The target is Imm1, an immunity protein from Streptomyces, or possibly one domain of it. Its site is a largely nonpolar helical surface, bordered by acidic residues and a loop bearing a phenylalanine.

Target sequence: MFEIRVICDPADADRVTAALTTAFAIGDARRYPTRDGKRTRLYLAADHHPAPKDWPTPEQAYASAPSINSEIGWTACTLATAECFTELDREFYLRKAALLDRIALLDEPAGTDGDATDTAFAAAVYLLDIDQPGVICDPRAYVRQQYARLHDQ

The starting design is a 66-residue minibinder with three helices: MTKLERKLNRVMSLLIKAAIKYGKSEEDMENALQALEELKQASIKKGREKGYTDEEIVEDPFRLLN

Structure prediction before any mutation:
Amino acid sequence: MFEIRVICDPADADRVTAALTTAFAIGDARRYPTRDGKRTRLYLAADHHPAPKDWPTPEQAYASAPSINSEIGWTACTLATAECFTELDREFYLRKAALLDRIALLDEPAGTDGDATDTAFAAAVYLLDIDQPGVICDPRAYVRQQYARLHDQ
Amino acid sequence: MTKLERKLNRVMSLLIKAAIKYGKSEEDMENALQALEELKQASIKKGREKGYTDEEIVEDPFRLLN
């Protein structure tokens, strides 16, 4: 949760608010004139967009996933056979991101610091960068949604 | 330990810890740890065979570091 503060021309206020609502989940919005009356102050309560309601839970996404250690082995073997400085297939990055998400999900209840969480997030962002889906969403939730689709084919 | 080995170690350490924590058996754990060791050796061998410097290898040549 965070607050966005904007000073803009009154004519721009609606367009700015609309753009920010596309990028973020906007709660309470307040407008005040500036002291000289020439511009508008916007105060917007904001958060990241939540995952869509129909996106799978972690349990749903990974219900049929191979074991953690099997996926570690697959990831390691795939990298070991790849040529240096080449991009791998999208499937590799999806499965790597899913593996790291699963490790983070197991570590987080135990109060493990953010190494696993930070690494899972970075891998999820990398998948978003590959896919460029045009929406701002929870990157780890996106990985779960995409991983579930892999098994629905 | 080389600069490449140190930079690979963050993600490698995470995966090694997970293999130990979440293995179903000693054999399951050992198989995963062996695969990770083979990856480490393959990364070093490939980088040096291609004539890359340690710095070039470190620039995430295998996409594991992110």

All structures and outcomes here come from computational prediction, and none has been confirmed by experiment. Each round alters the incumbent, the best design so far. Residues belong to the binder unless identified as the target's.

What does E56->Q do in helix 3? The modelled interface improves, and this variant becomes the incumbent. Glutamate rests against target F85, whereas glutamine only grazes it, but L15 gains packing on target I72 and L99. The benefit may come from a shift in overall fit.

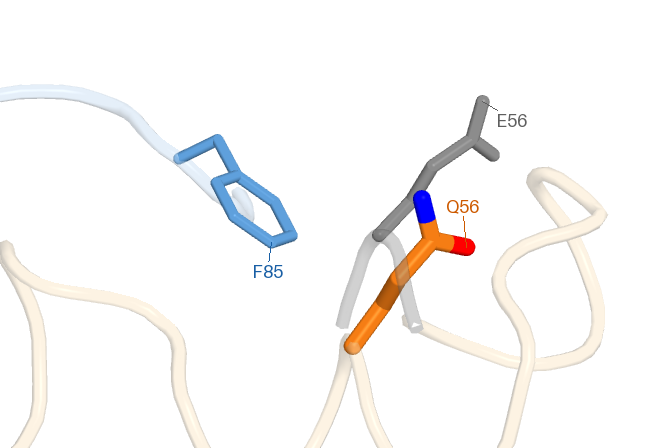
E56->Q beside target F85, with the old side chain gray, the new one orange and target residues blue. Dashes in these pictures mark polar contacts in a single prediction; some don't hold up in repeat predictions, and the text doesn't count them.

How do A42->F in helix 2 and L64->Y in helix 3 fare together? They rank far worse. Position 42 still meets target A80, but position 64 loses its faint contact with target K96, and K46 loses two hydrogen bonds to the target backbone. Added bulk at either position could be responsible.

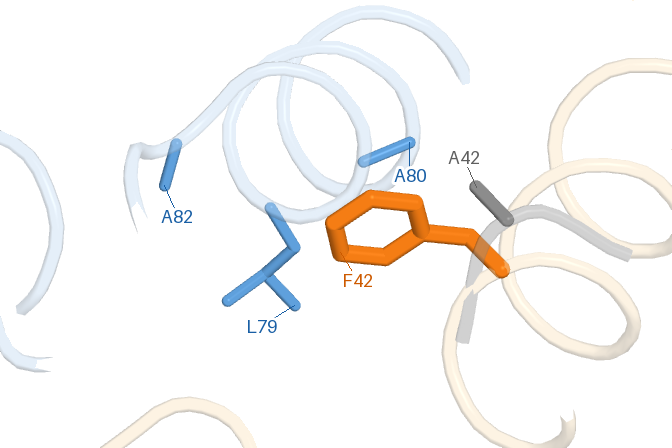
A42->F with target L79, A80 and A82.

What about R48->Y in helix 2? It ranks better and is kept. Neither side chain holds a steady contact with the target, so the effect appears indirect. Elsewhere, A35 settles against target G73 and K46 against target C84, while some other contacts lapse.

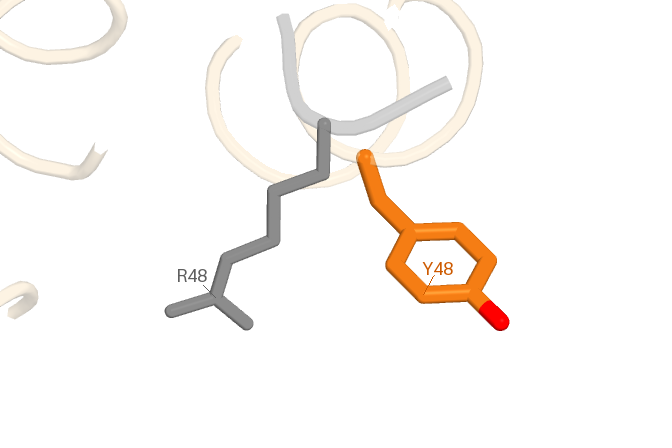
R48->Y, with no target residue near enough to draw.

What follows from L36->F in helix 2? The result is a far poorer predicted binder. Leucine sits against target I72, and with phenylalanine the binder cannot be placed reliably. The rigid ring may be too large for this spot.

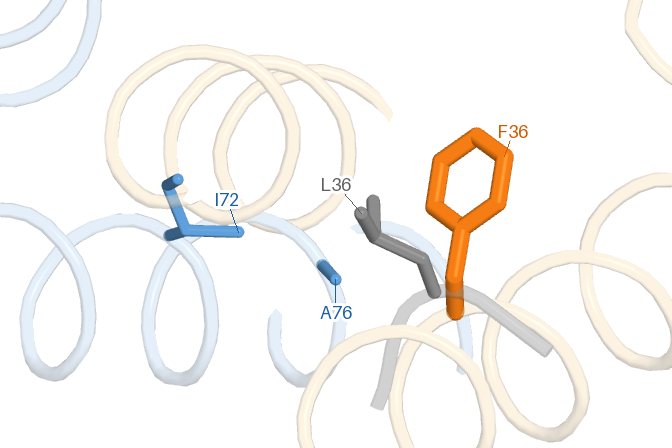
L36->F laid onto the earlier pose, with target I72 and A76.

Does L14->M in helix 1 make a difference? The ranking hardly moves, so leucine stays. Flexible, nonpolar methionine preserves the packing on target A116 and T119 and also reaches target L100, without evident benefit.

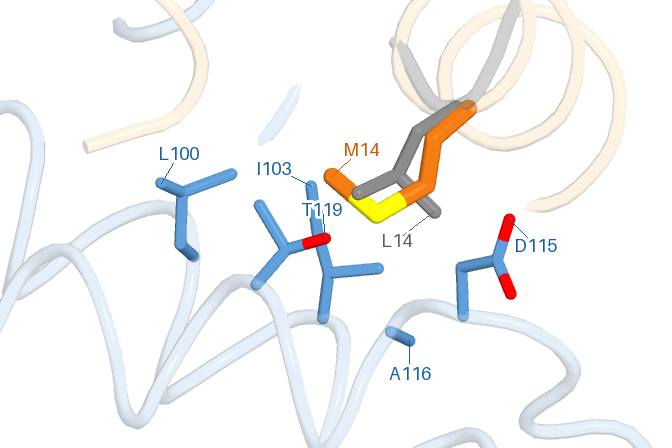
L14->M among target L100, I103, D115, A116 and T119.

How does helix 3 respond to R63->L? The modelled interface deteriorates sharply. R63 hydrogen bonds to the backbone of target T86 and, through its own backbone, to target K96. Leucine makes no lasting contact, suggesting that a long polar side chain helps seat this helix.

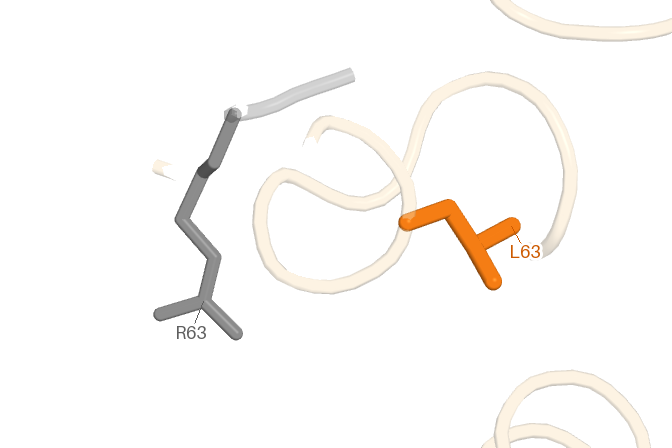
R63->L, with the old binder laid onto the new pose and no target residue near enough to draw.

What happens when K46->L in helix 2 joins P61->L in helix 3? The pair gives a better predicted binder and the new incumbent. L46 gives up lysine's hydrogen bonds to the backbone of target L79, A80 and A82, while position 61 still only brushes target L79. However, Q56 now packs against target F85, R63 forms a salt bridge with target E87, and L64 meets target L88. Removing proline may let helix 3 settle better, though neither replacement is tested alone.

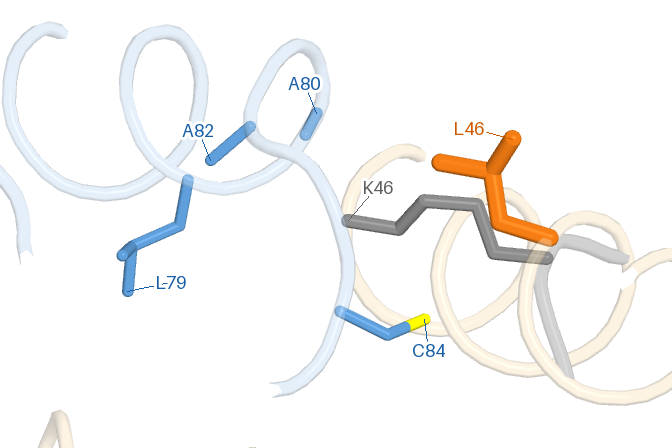
K46->L with target L79, A80, A82 and C84.

Where do Y22->F in helix 1 and A32->V in helix 2 lead? The design ranks far worse. Position 22 loses its hydrogen bond to target D107 and its packing on target I68, while position 32 loses target I72. This round cannot separate the two effects.

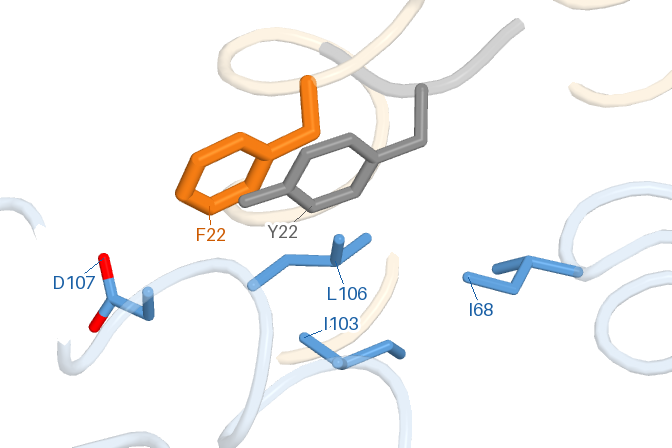
Y22->F with target I68, I103, L106 and D107.

Does D60->N in helix 3 matter? The modelled interface holds about level, and the incumbent stands. Asparagine retains the packing on target C84 and F85 and the hydrogen bond to the latter's backbone, so the charge seems dispensable. R63 loses its contacts with target F85, T86 and E87, suggesting that these are not essential either.

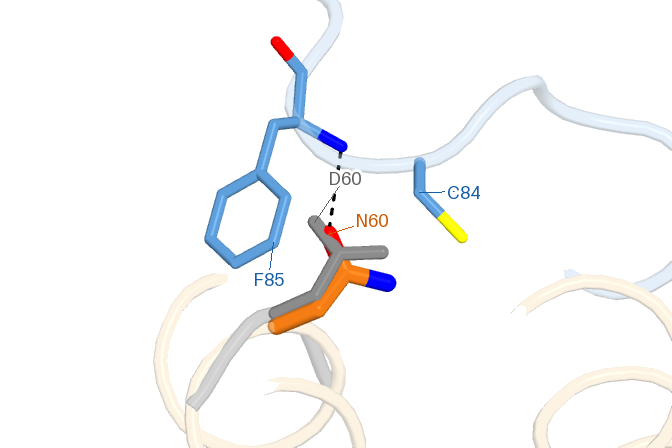
D60->N beside target C84 and F85.

What do the loop replacements K24->R and Y52->D bring? They rank far worse, with no dependable pose. K24 only skims target S67, whereas Y52 lies against target C84 and F85. Trading that ring for a charge is a plausible cause, but it is not isolated.

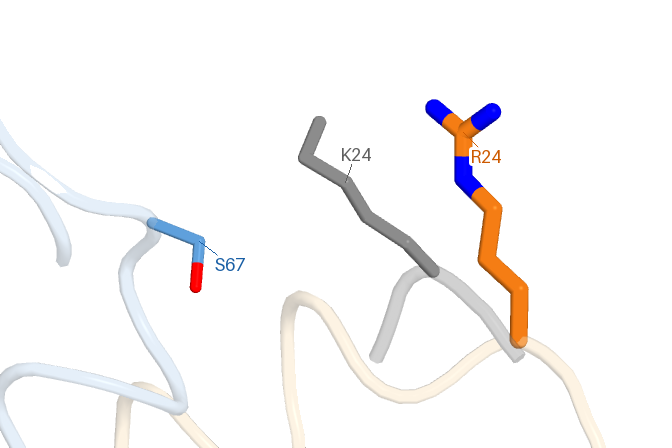
K24->R laid onto the earlier pose, with target S67.

How does A32->Y play out in helix 2? The modelled interface deteriorates greatly, and the binder's placement becomes uncertain. Alanine fits against target N69 and I72, where there is probably too little room for tyrosine.

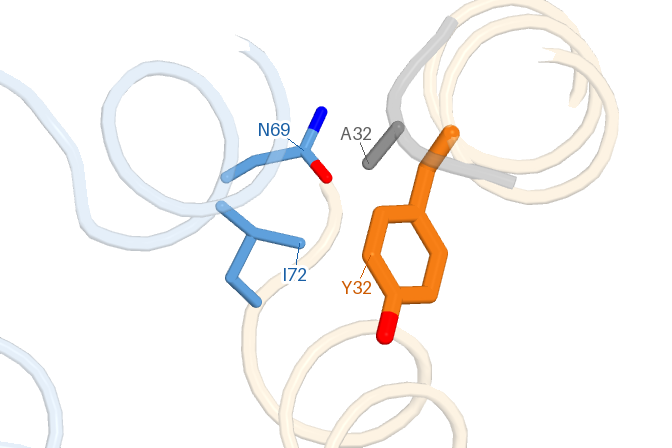
A32->Y with target N69 and I72.

What comes of A35->K in helix 2 with D60->W in helix 3? The rank is about the same, and neither is kept. Lysine turns glancing contacts with target G73 and C77 into packing. Tryptophan stays against target C84 and F85 but drops the hydrogen bond. Gains and losses may cancel.

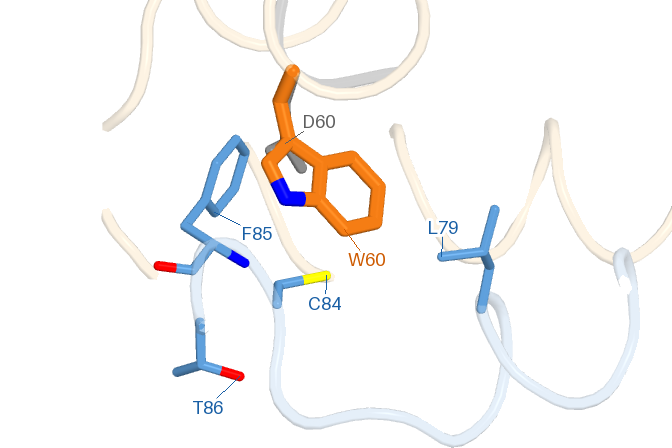
D60->W with target L79, C84, F85 and T86.

And D60->E by itself? It makes a far poorer predicted binder. Glutamate keeps aspartate's contacts, yet Q56, E59 and R63 all come away from target F85. Size alone is an unlikely cause, given the tryptophan variant, but carrying the negative charge farther out may disturb these neighbours.

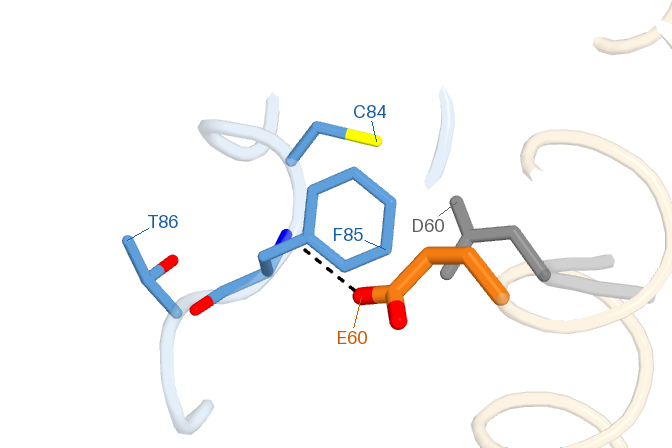
D60->E with target C84, F85 and T86.

What if L39->E in helix 2 accompanies D60->E? This ranks far worse than the incumbent and yields no reliable pose. L39 covers target A76, L79 and A80, a nonpolar patch ill suited to a charge. Since D60->E is already damaging alone, the share due to position 39 is unclear.

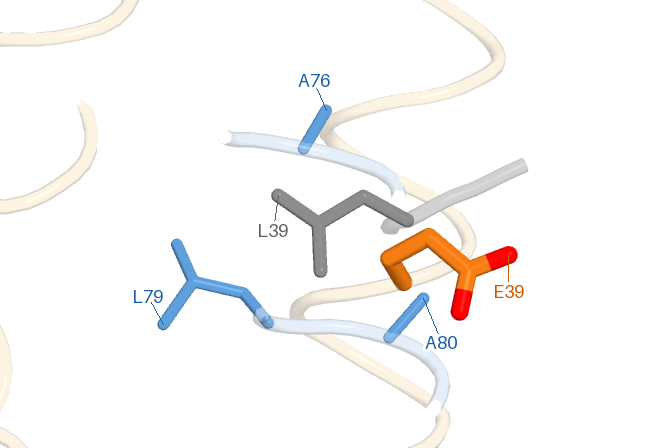
L39->E with target A76, L79 and A80.

How does Y22->L in helix 1 combine with K24->R in the following loop? The modelled interface deteriorates severely, leaving no trustworthy placement. Leucine lacks both the ring that meets target I68 and L106 and the hydroxyl that bonds to target D107. Still, K24->R appears only in variants with uncertain poses, so it may contribute.

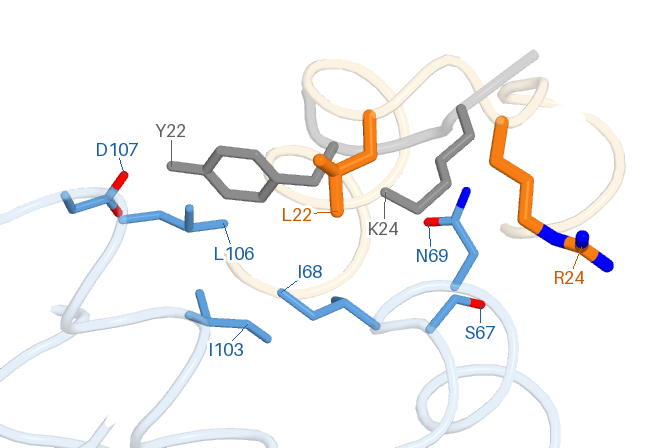
Y22->L and K24->R with target S67, I68, N69, I103, L106 and D107.

What is the effect of G23->P in that loop? The ranking is essentially unchanged, and glycine stays. Both residues lie at the fringe of target N69. K24 gains packing on target S67 as Y22 loses target I68, perhaps an even trade.

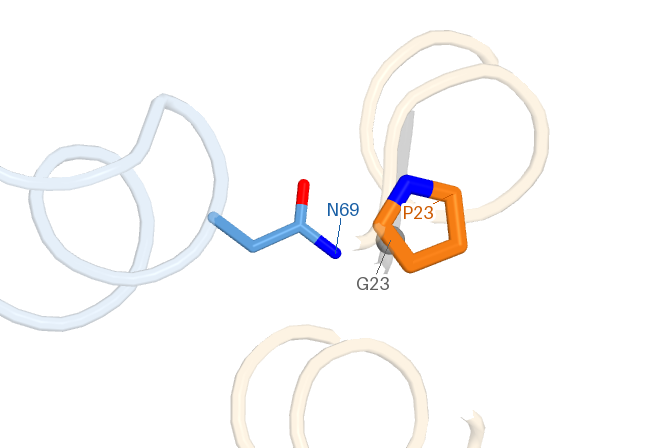
G23->P near target N69.

What about the loop replacement Y52->F with D60->N in helix 3? The pair is a comparable predicted binder and is not adopted. Both positions lose target C84, and position 60 loses its hydrogen bond, but both still press against target F85, which may be the more important contact.

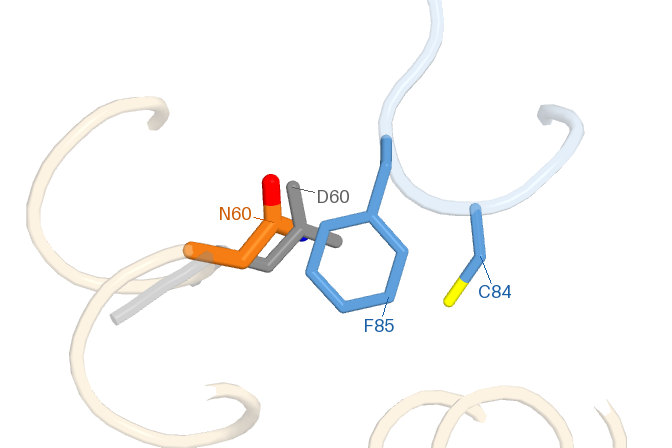
D60->N with target C84 and F85.

What does Y22->F do alone in helix 1? It ranks far worse. The ring still meets target I68 and L106, but the hydrogen bond to target D107 disappears, as does the one from K21 to target T112. Only a hydroxyl has been removed, which points to its hydrogen bond as an anchor.

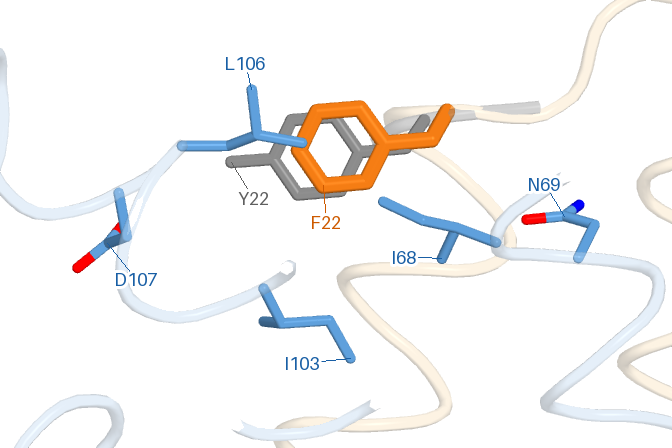
Y22->F with target I68, N69, I103, L106 and D107.

The best design overall comes from round seven and carries E56->Q, R48->Y, K46->L and P61->L. It ranks far better than the start, and its interface is predicted with confidence.

Final sequence: MTKLERKLNRVMSLLIKAAIKYGKSEEDMENALQALEELKQASIKLGYEKGYTDEQIVEDLFRLLN

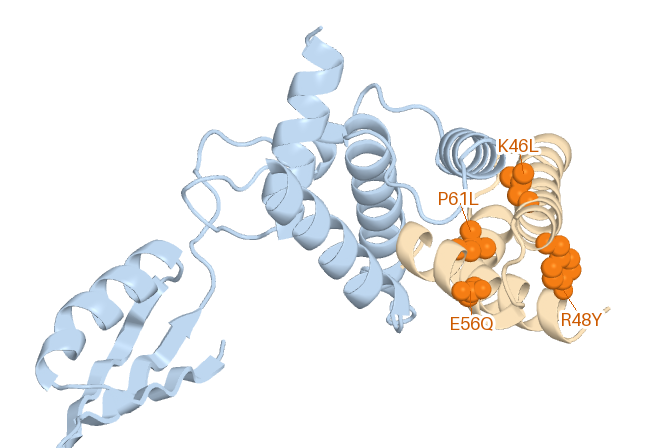
The final complex, with the target pale blue, the binder pale orange and the side chains that differ from the start as orange spheres.

On helix 1, the predictions favor tyrosine at 22, with its ring against target I68 and L106 and its hydroxyl bonded to target D107, which also pairs with K21. L14 and A18 supply nonpolar packing around target I103, and methionine serves about equally at 14. On helix 2, they favor a close nonpolar fit: small A32 and aliphatic L36 against target I72, with L39 and A42 around target A80.

Around target F85, the favored arrangement has an aromatic ring at 52, glutamine at 56, aspartate or asparagine at 60, and arginine at 63. Tyrosine at 48 and the leucine pair at 46 and 61 are also favored, despite little direct contact. The predictions argue against removing the hydroxyl at 22, putting aromatic rings at 32 or 36, or using glutamate at 60 or leucine at 63. Acidic residues at 39 or 52 and rings at 42 or 64 also look risky, though that evidence comes only from paired replacements.